# Mutating a nanobody against an RRM domain-containing protein from Mesangiospermae

Target sequence: MAEPSKVIHIRNVGHEITEADLLQLLQPFGSVSKLVMLRGKNQALLQMQDIHSSVSALQYYSGVQPSVRGKACLHAIFIPSRTYH

Starting nanobody, numbered sequentially along the chain: QVQLVESGGGLVQAGGSLRLSCAVSGRTSSIYAVGWFRQAPGKEREFVAGIRWSGGSTYVADSAKGRFTISRDNAKNSVYLQMDSLKPEDTALYYCAAMTLDFEEVLGLADIYDYWGQGTQVTVSS

Computed backbone of the complex, before any changes:
């Protein structure tokens, strides 16, 4: 039904969270090729360079609370993958 | 600003067809894509089909593949959803929406759509 995608959807992105903060969270897993902040919804979308990187990040953050500058201020990272034809 | 108005919903027997229309007006040059979403009671809003405003590339969710077709009339700034072989599980409130963000990979994500219509009810009886 759904395929993995290169895009990570982050929720509970508070106003204090910067683009640099989000890039730092994902840096260990690979390059981010596109980043969009959805400030009105406290969300962000980050596209990894490849699917391998996005899957690795999702697996890690499914068991580890994301934190920024030593604070646990993010909740739930998941990508709803959709197959389109 | 962009406005969207849906029409064409109604009651139809299983196996039947309906054609939904989405009249798009306002600053249409800002639109990247138009999508159809649906929401049944107690369920989350889900992507059904989408069309790139420029070039006309189409995208159809797996649940609608082979049964639904999305198209656009450039002259009228209208987007259509042809729904064939309808099933009771297609019963929902159908919305059209417009996204301005150039981000094809997330075209099926409702949260990135900036403008929404009021919805048109589709009810499929068994």
């Amino acid at each position: 039904m759904a395929e993995p995608s290169k895009v990570i959807h982050i929720r509970n992105v508070g106003h204090e969270i910067t683009e640099a903060d989000l890039l730092q969270l994902l840096q260990p897993f690979g390059s981010v090729s596109k980043l969009v902040m959805l400030r009105g919804k406290n969300q962000a979308l980050l596209q990894m360079q490849d699917i391998h990187s996005s899957v690795s990040a999702l697996q890690y953050y499914s068991g580890v609370q994301p934190s920024v500058r030593g604070k646990a201020c993010l909740h739930a990272i998941f990508i709803p993958s959709r197959t389109y034809h | 600003q962009v406005q969207l108005v849906e029409s064409g919903g109604g009651l139809v027997q299983a196996g039947g067809s309906l054609r939904l229309s989405c009249a798009v007006s306002g600053r249409t040059s800002s639109i990247y894509a138009v999508g159809w979403f649906r929401q049944a009671p107690g369920k989350e809003r889900e992507f059904v089909a989408g069309i790139r405003w420029s070039g006309g590339s189409t995208y159809v969710a797996d649940s609608a593949k082979g049964r639904f077709t999305i198209s656009r009339d450039n002259a009228k700034n209208s987007v259509y959803l042809q729904m064939d072989s309808l099933k009771p599980e297609d019963t929902a409130l159908y919305y059209c929406a417009a996204m301005t963000l150039d981000f094809e990979e997330v075209l099926g994500l409702a949260d990135i759509y900036d403008y929404w219509g009021q919805g048109t009810q589709v009810t499929v009886s068994s």

All structures here are computed rather than measured, so read every effect on binding as a prediction.

## T58->E

Binder T58, in CDR2, only grazes target H85. Introduced into the starting design, T58->E produces essentially no change in predicted binding. Glutamate grazes the same histidine, and its charge apparently finds no partner. The starting design remains the running best.

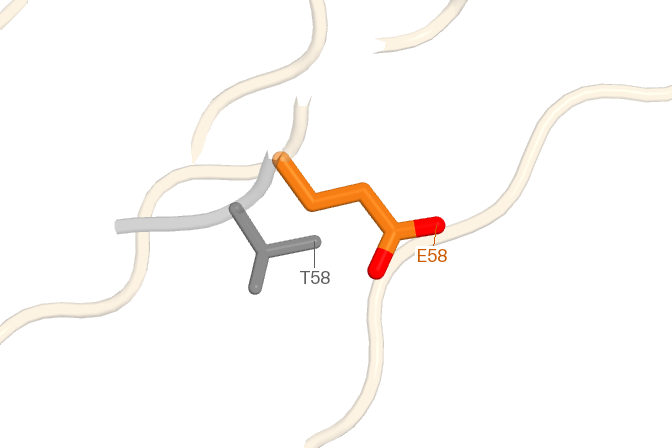
T58->E, with the old side chain gray and the new one orange; target residues, blue in these close-ups, are too distant to appear here. Each close-up shows one of several predicted models, with close polar atoms joined by dashes; the text follows the consensus of the predictions, so the two can differ.

## L109->N

Binder L109, in CDR3, rests against H9 and L45 on the target's strands. As far as predicted binding goes, L109->N is detrimental. The complex can no longer be modeled reliably. Asparagine is close to leucine in size, so the likely problem is a polar amide where a greasy side chain used to sit. We keep leucine.

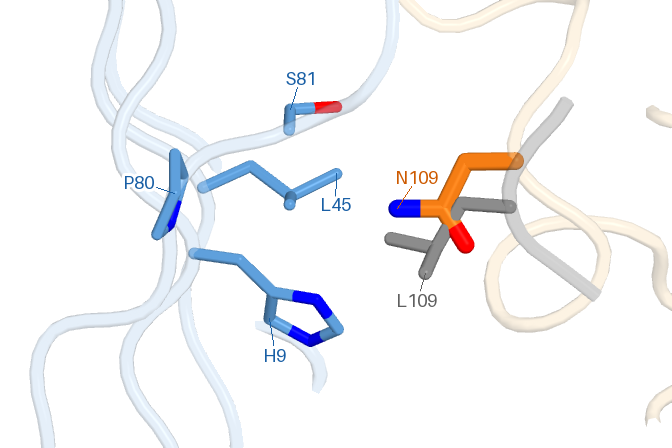
L109->N beside target H9, L45, P80 and S81.

## F103->Y + L107->F + G108->Q

In the binder's CDR3, F103 lies across target V7, K34, V36, L45 and Q47, while L107 and G108 brush target Y84. The short version for this trio: likely much worse binding. No dependable binding mode emerges, and the design is dropped. All three mutations add bulk and may crowd the loop, but we cannot single one out.

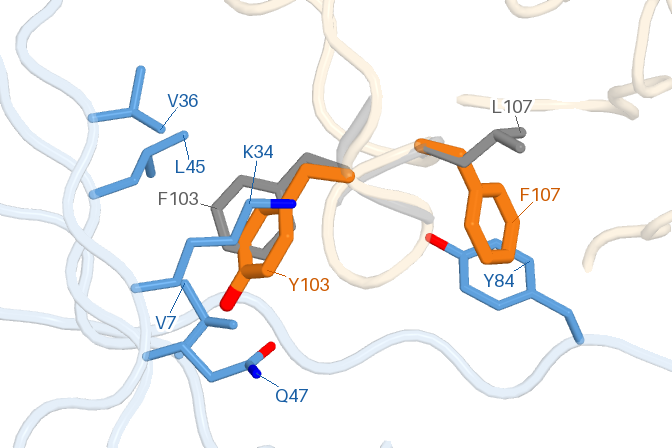
F103->Y + L107->F overlaid on the earlier pose, with target V7, K34, V36, L45, Q47 and Y84.

## E105->P + L107->Y

Binder E105 lightly touches target V7 and Q47, and binder L107 skims target Y84. Computationally, E105->P + L107->Y is predicted to weaken binding greatly. The nanobody's placement becomes uncertain, and we keep neither mutation. Proline could distort the CDR3 backbone, or the tyrosine ring could be too large.

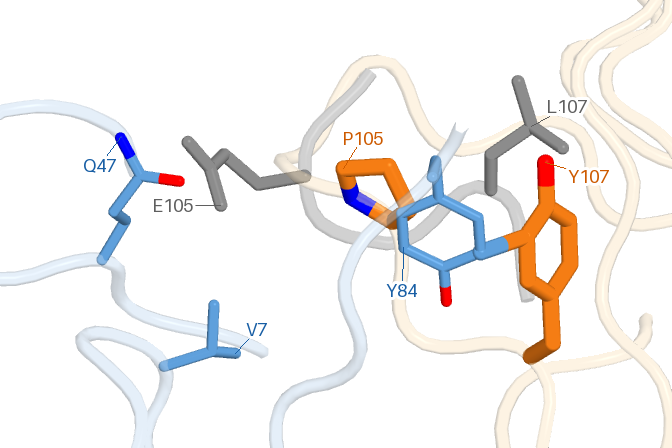
E105->P + L107->Y near target V7, Q47 and Y84.

## F103->L + V106->A + I112->P

Binder F103 and V106 both cover target V7 and L45, while I112, further along CDR3, just reaches target L38 and L45. As a result of these mutations, much predicted affinity is lost. With no trustworthy complex to inspect, I can only suggest that trimming two hydrophobic contacts, or constraining the loop with proline, is responsible. The starting design stands.

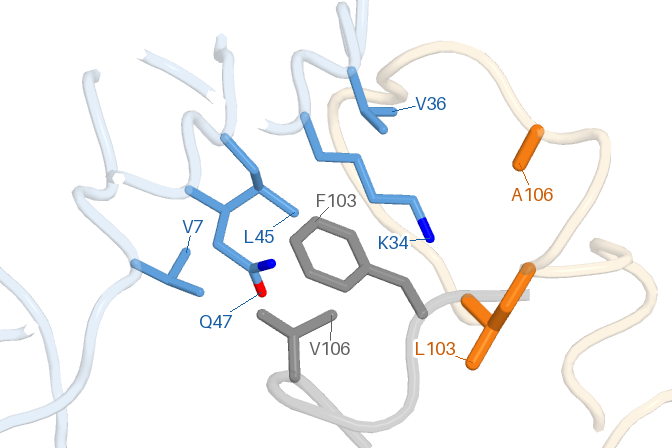
F103->L + V106->A overlaid on the earlier pose, with target V7, K34, V36, L45 and Q47.

## I112->A

Binder I112 makes only glancing contact with target L38 and L45. Introduced into the running best, I112->A produces a gain in predicted binding.

Alanine itself just grazes target K41, and the interesting changes lie elsewhere. Binder E105 settles against target V7, and binder Y113 gains a backbone hydrogen bond to target K41, although framework K65 loses its contact with target H85. Removing a branched side chain that contributed little probably lets CDR3 seat better. This becomes the running best.

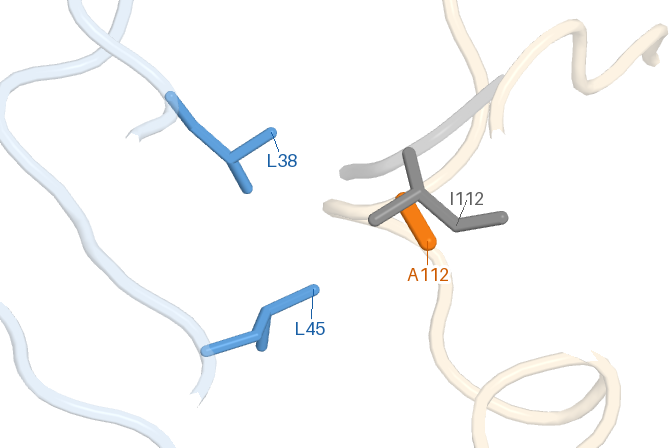
I112->A beside target L38 and L45.

## A112->G

Binder A112 has just that faint contact with target K41. For predicted binding, A112->G is detrimental. Glycine makes no consistent contact with the target, and its extra backbone freedom may loosen the loop. The position seems to suit a small side chain better than none, so alanine stays.

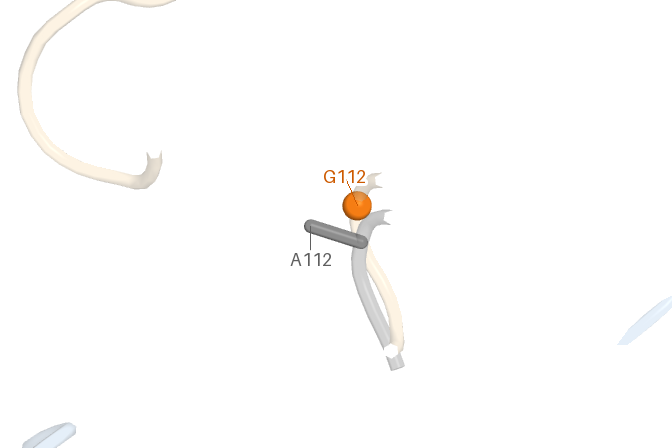
A112->G, with no target residue near enough to draw.

## F103->L + V106->L + D111->G

Binder F103 and V106 cover the hydrophobic patch around target L45. Binder D111 lies against target H9 and Q43, hydrogen-bonding to Q43 and, through a backbone interaction, to target K41. The short version for these three: likely far worse binding. The model finds no convincing arrangement. Glycine removes a polar anchor just as the leucines reshape the hydrophobic contact, and either could be costly. None is retained.

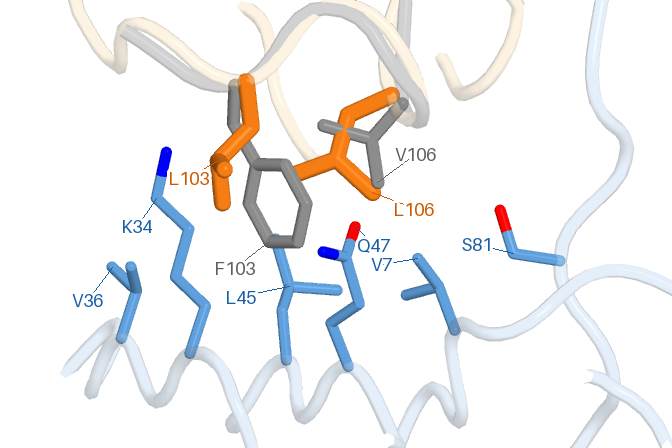
F103->L + V106->L overlaid on the earlier pose, with target V7, K34, V36, L45, Q47 and S81.

## Y59->R + E105->T + A112->D

Binder Y59, in CDR2, leans on target Y84, while binder E105 meets target V7 and A112 skims target K41. Together these mutations are predicted to weaken binding severely. The docking is unreliable, and the design is set aside. Two uncharged positions acquire charges while a third loses one, so the cause remains unresolved.

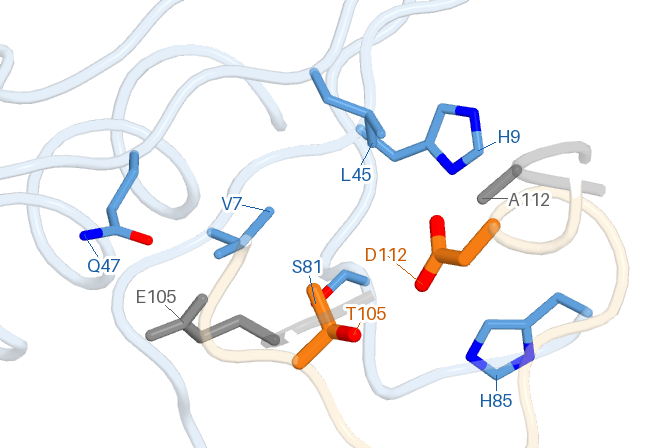
E105->T + A112->D with target V7, H9, L45, Q47, S81 and H85.

## Y59->L + L101->I + F103->I

Binder Y59 contacts target Y84, binder L101 contacts target V36, and binder F103 spans the strands around target L45. As a result of this combination, predicted affinity is gained, and it becomes the running best.

The nanobody shifts. L59 reaches target R82 as well as Y84, I101 keeps target V36, and I103 only brushes the phenylalanine's former partners. Binder T58 gains a backbone-to-backbone hydrogen bond with target H85, binder D102 a salt bridge with target K34, and binder E105 a contact with target S5. Lost are the contacts of binder V106 with target V7, binder D111 with target H9, and binder Y113 with target K41.

My reading is that replacing the rings with compact aliphatic groups permits a pose with better polar pairing, though no single mutation can take the credit.

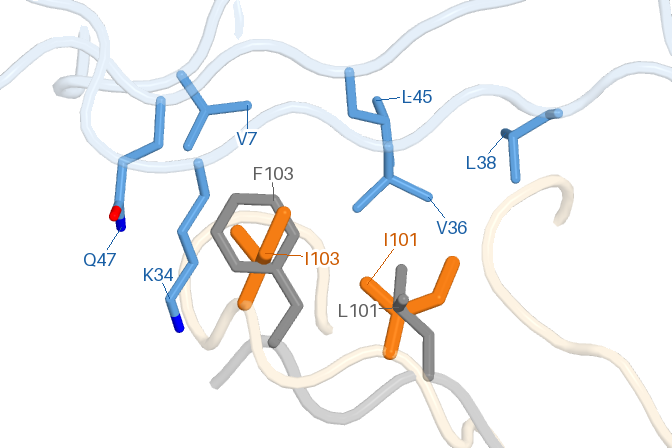
L101->I + F103->I among target V7, K34, V36, L38, L45 and Q47.

## E104->L + L109->V

Binder E104 lies against target Y84 and makes a backbone hydrogen bond to it, while binder L109 now rests on target H9. Introduced into the running best, E104->L + L109->V produces a gain in modeled binding.

L104 preserves both interactions with the tyrosine, and V109 lightly touches target H9 and I79. Binder I101 picks up target L45, while binder E105 gives up a hydrogen bond to target Q47. Leucine plausibly suits an aromatic neighbor better than a carboxylate does, and valine, unlike the earlier asparagine, keeps position 109 nonpolar. Their contributions cannot be separated, and both go forward in the new running best.

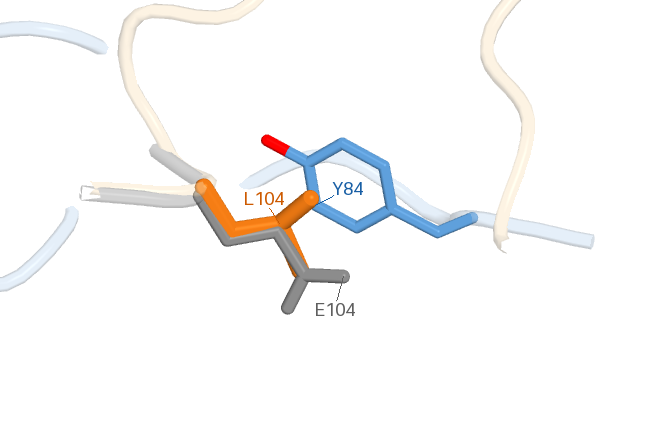
E104->L against target Y84.

## E105->R

Binder E105 sits against target S5 and V7. As far as predicted binding goes, E105->R is strongly detrimental. No credible pose survives. Arginine is longer and reverses the charge, which may be awkward on a face that already carries target K6 and K34. Glutamate stays.

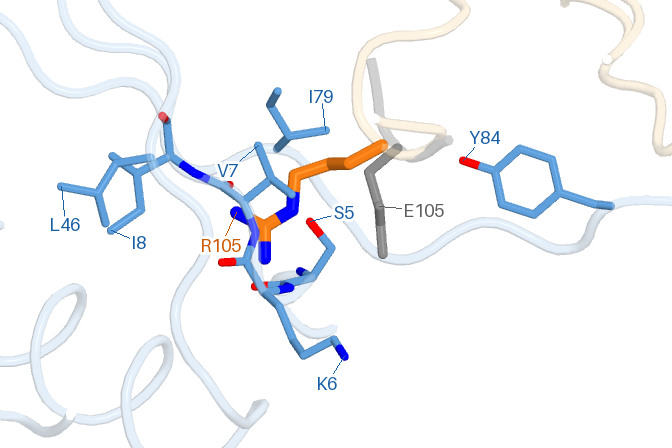
E105->R overlaid on the earlier pose, with target residues including S5, K6, V7, I79 and Y84.

## S57->G + I101->F + D111->E

Binder S57 skims target Y84 and H85, binder I101 fits against target V36 and L45, and binder D111 contacts and hydrogen-bonds to target K41 and Q43. The short version for this set: likely much worse binding. The predicted placement is doubtful, and the set is discarded. The ring may not fit at 101, or glutamate may overshoot aspartate's partners; an effect of the glycine cannot be excluded.

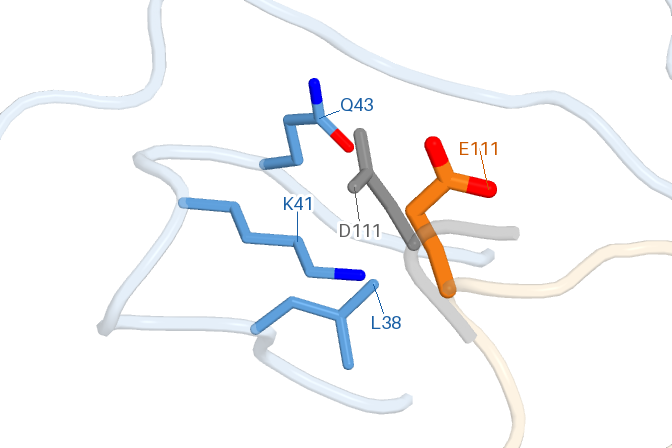
D111->E beside target L38, K41 and Q43.

## G56->K + S57->R + A110->K

These binder positions are peripheral: G56 grazes target H85, S57 target Y84 and H85, and A110 target K41. The three mutations together are predicted to weaken binding.

K56 still only grazes the histidine, R57 lies against target Y84, and K110 has no lasting target contact. Binder V109 closes on target I79, and binder D114 forms a salt bridge with target K41. These added contacts do not explain the loss, though positive charge near target K41 and R82 might. The running best is unchanged.

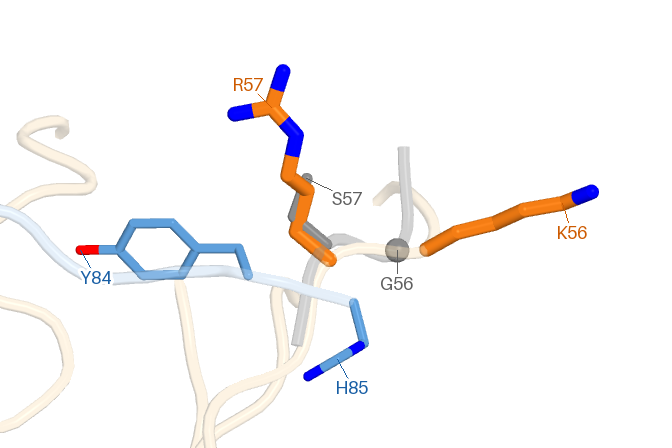
G56->K + S57->R near target Y84 and H85.

## L59->M

Binder L59 nestles against target R82 and Y84. As a result of L59->M, predicted affinity falls sharply.

Methionine keeps the arginine but loses the tyrosine. Hydrogen bonds from binder T58 to target H85 and from binder L104 to target Y84 also disappear, as does the contact of binder I103 with target V7, which binder V106 now touches. Branched leucine probably steadies the target's C-terminal segment for both CDRs in a way flexible methionine cannot. We keep leucine.

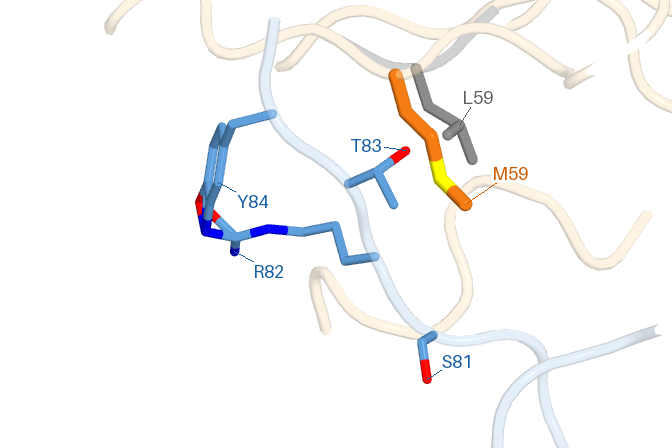
L59->M with target S81, R82, T83 and Y84.

## I101->W

Binder I101 covers target V36 and L45. Introduced into the running best, I101->W produces a large loss in predicted binding. The complex is no longer well defined. Leucine and isoleucine are both accommodated here, whereas both designs with an aromatic fare badly, which suggests limited room. Isoleucine stays.

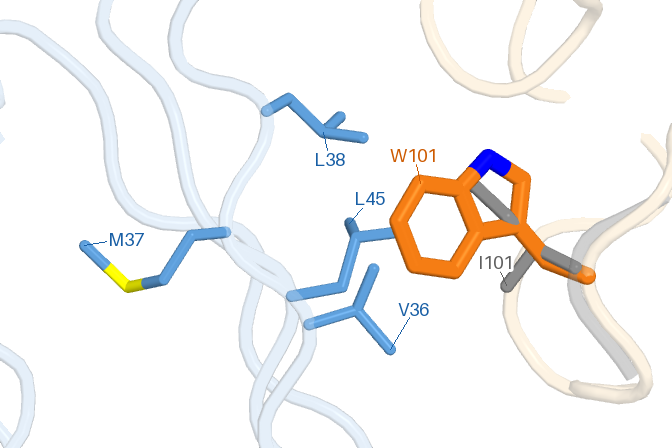
I101->W overlaid on the earlier pose, with target V36, M37, L38 and L45.

## L104->P

Binder L104 holds target Y84 through side-chain contact and a backbone hydrogen bond. For predicted binding, L104->P is highly detrimental. Proline makes no stable target contact, and a new contact between binder I103 and target L45 does not compensate. Glutamate and leucine both support the hydrogen bond; proline, lacking an amide hydrogen and restricting the backbone, probably cannot. Leucine is retained.

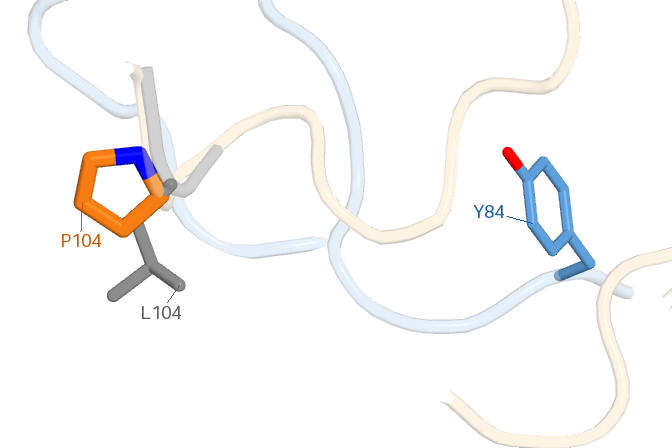
L104->P beside target Y84.

## T58->R + I103->P + L104->F

Binder T58 pairs its backbone with that of target H85, binder I103 now rests on target V7 and K34, and binder L104 engages target Y84. The short version for this combination: likely far worse binding. The model cannot place the nanobody with any assurance. Proline within the contacting stretch of CDR3 is my first suspect, but the two bulkier residues could also interfere. The design is dropped.

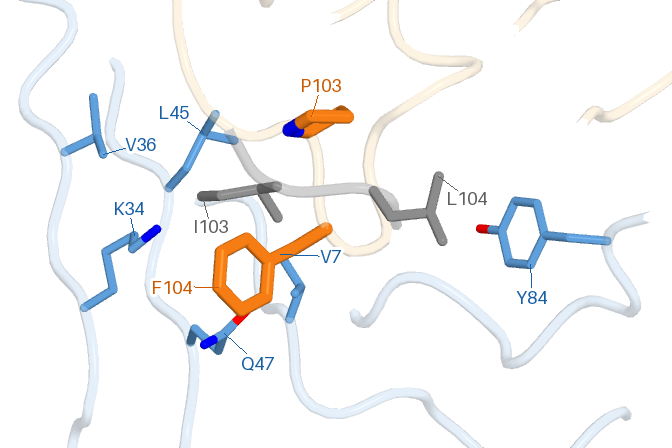
I103->P + L104->F overlaid on the earlier pose, with target V7, K34, V36, L45, Q47 and Y84.

## What this target wants

The best design overall carries Y59->L + L101->I + F103->I + E104->L + L109->V + I112->A. It has a confidently modeled interface and is predicted to bind far better than the starting nanobody.

Its sequence: QVQLVESGGGLVQAGGSLRLSCAVSGRTSSIYAVGWFRQAPGKEREFVAGIRWSGGSTLVADSAKGRFTISRDNAKNSVYLQMDSLKPEDTALYYCAAMTIDILEVLGVADAYDYWGQGTQVTVSS

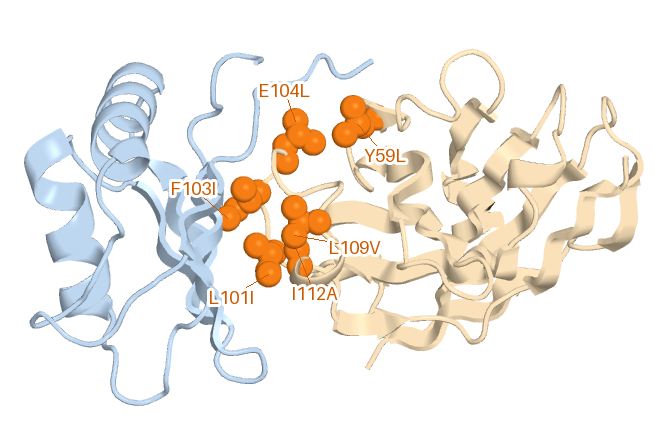
The final complex, with the target pale blue, the binder pale orange and the mutated side chains as orange spheres.

The predictions favor compact aliphatic side chains over the target's strands: binder I101 on target V36 and L45, I103 on target V7 and K34, and V106 on target L45. They also favor leucines at binder 59, 104 and 107 around target Y84, supported by backbone hydrogen bonds from binder 104 to that tyrosine and from binder 58 to target H85.

Acidic residues complete the modeled interface. Binder D102 pairs with target K34, D111 engages target K41 and Q43, and E105 lies against target S5 and V7. Binder Y113 adds a backbone hydrogen bond to target K41. Position 109 does best nonpolar, and 112 with alanine.

The clearest things to avoid, each predicted from a single mutation, are methionine at binder 59, tryptophan at 101, proline at 104, arginine at 105, asparagine at 109 and glycine at 112. More broadly, every design that adds a positive charge or a CDR3 proline is predicted to bind worse, although most of those carry other mutations too.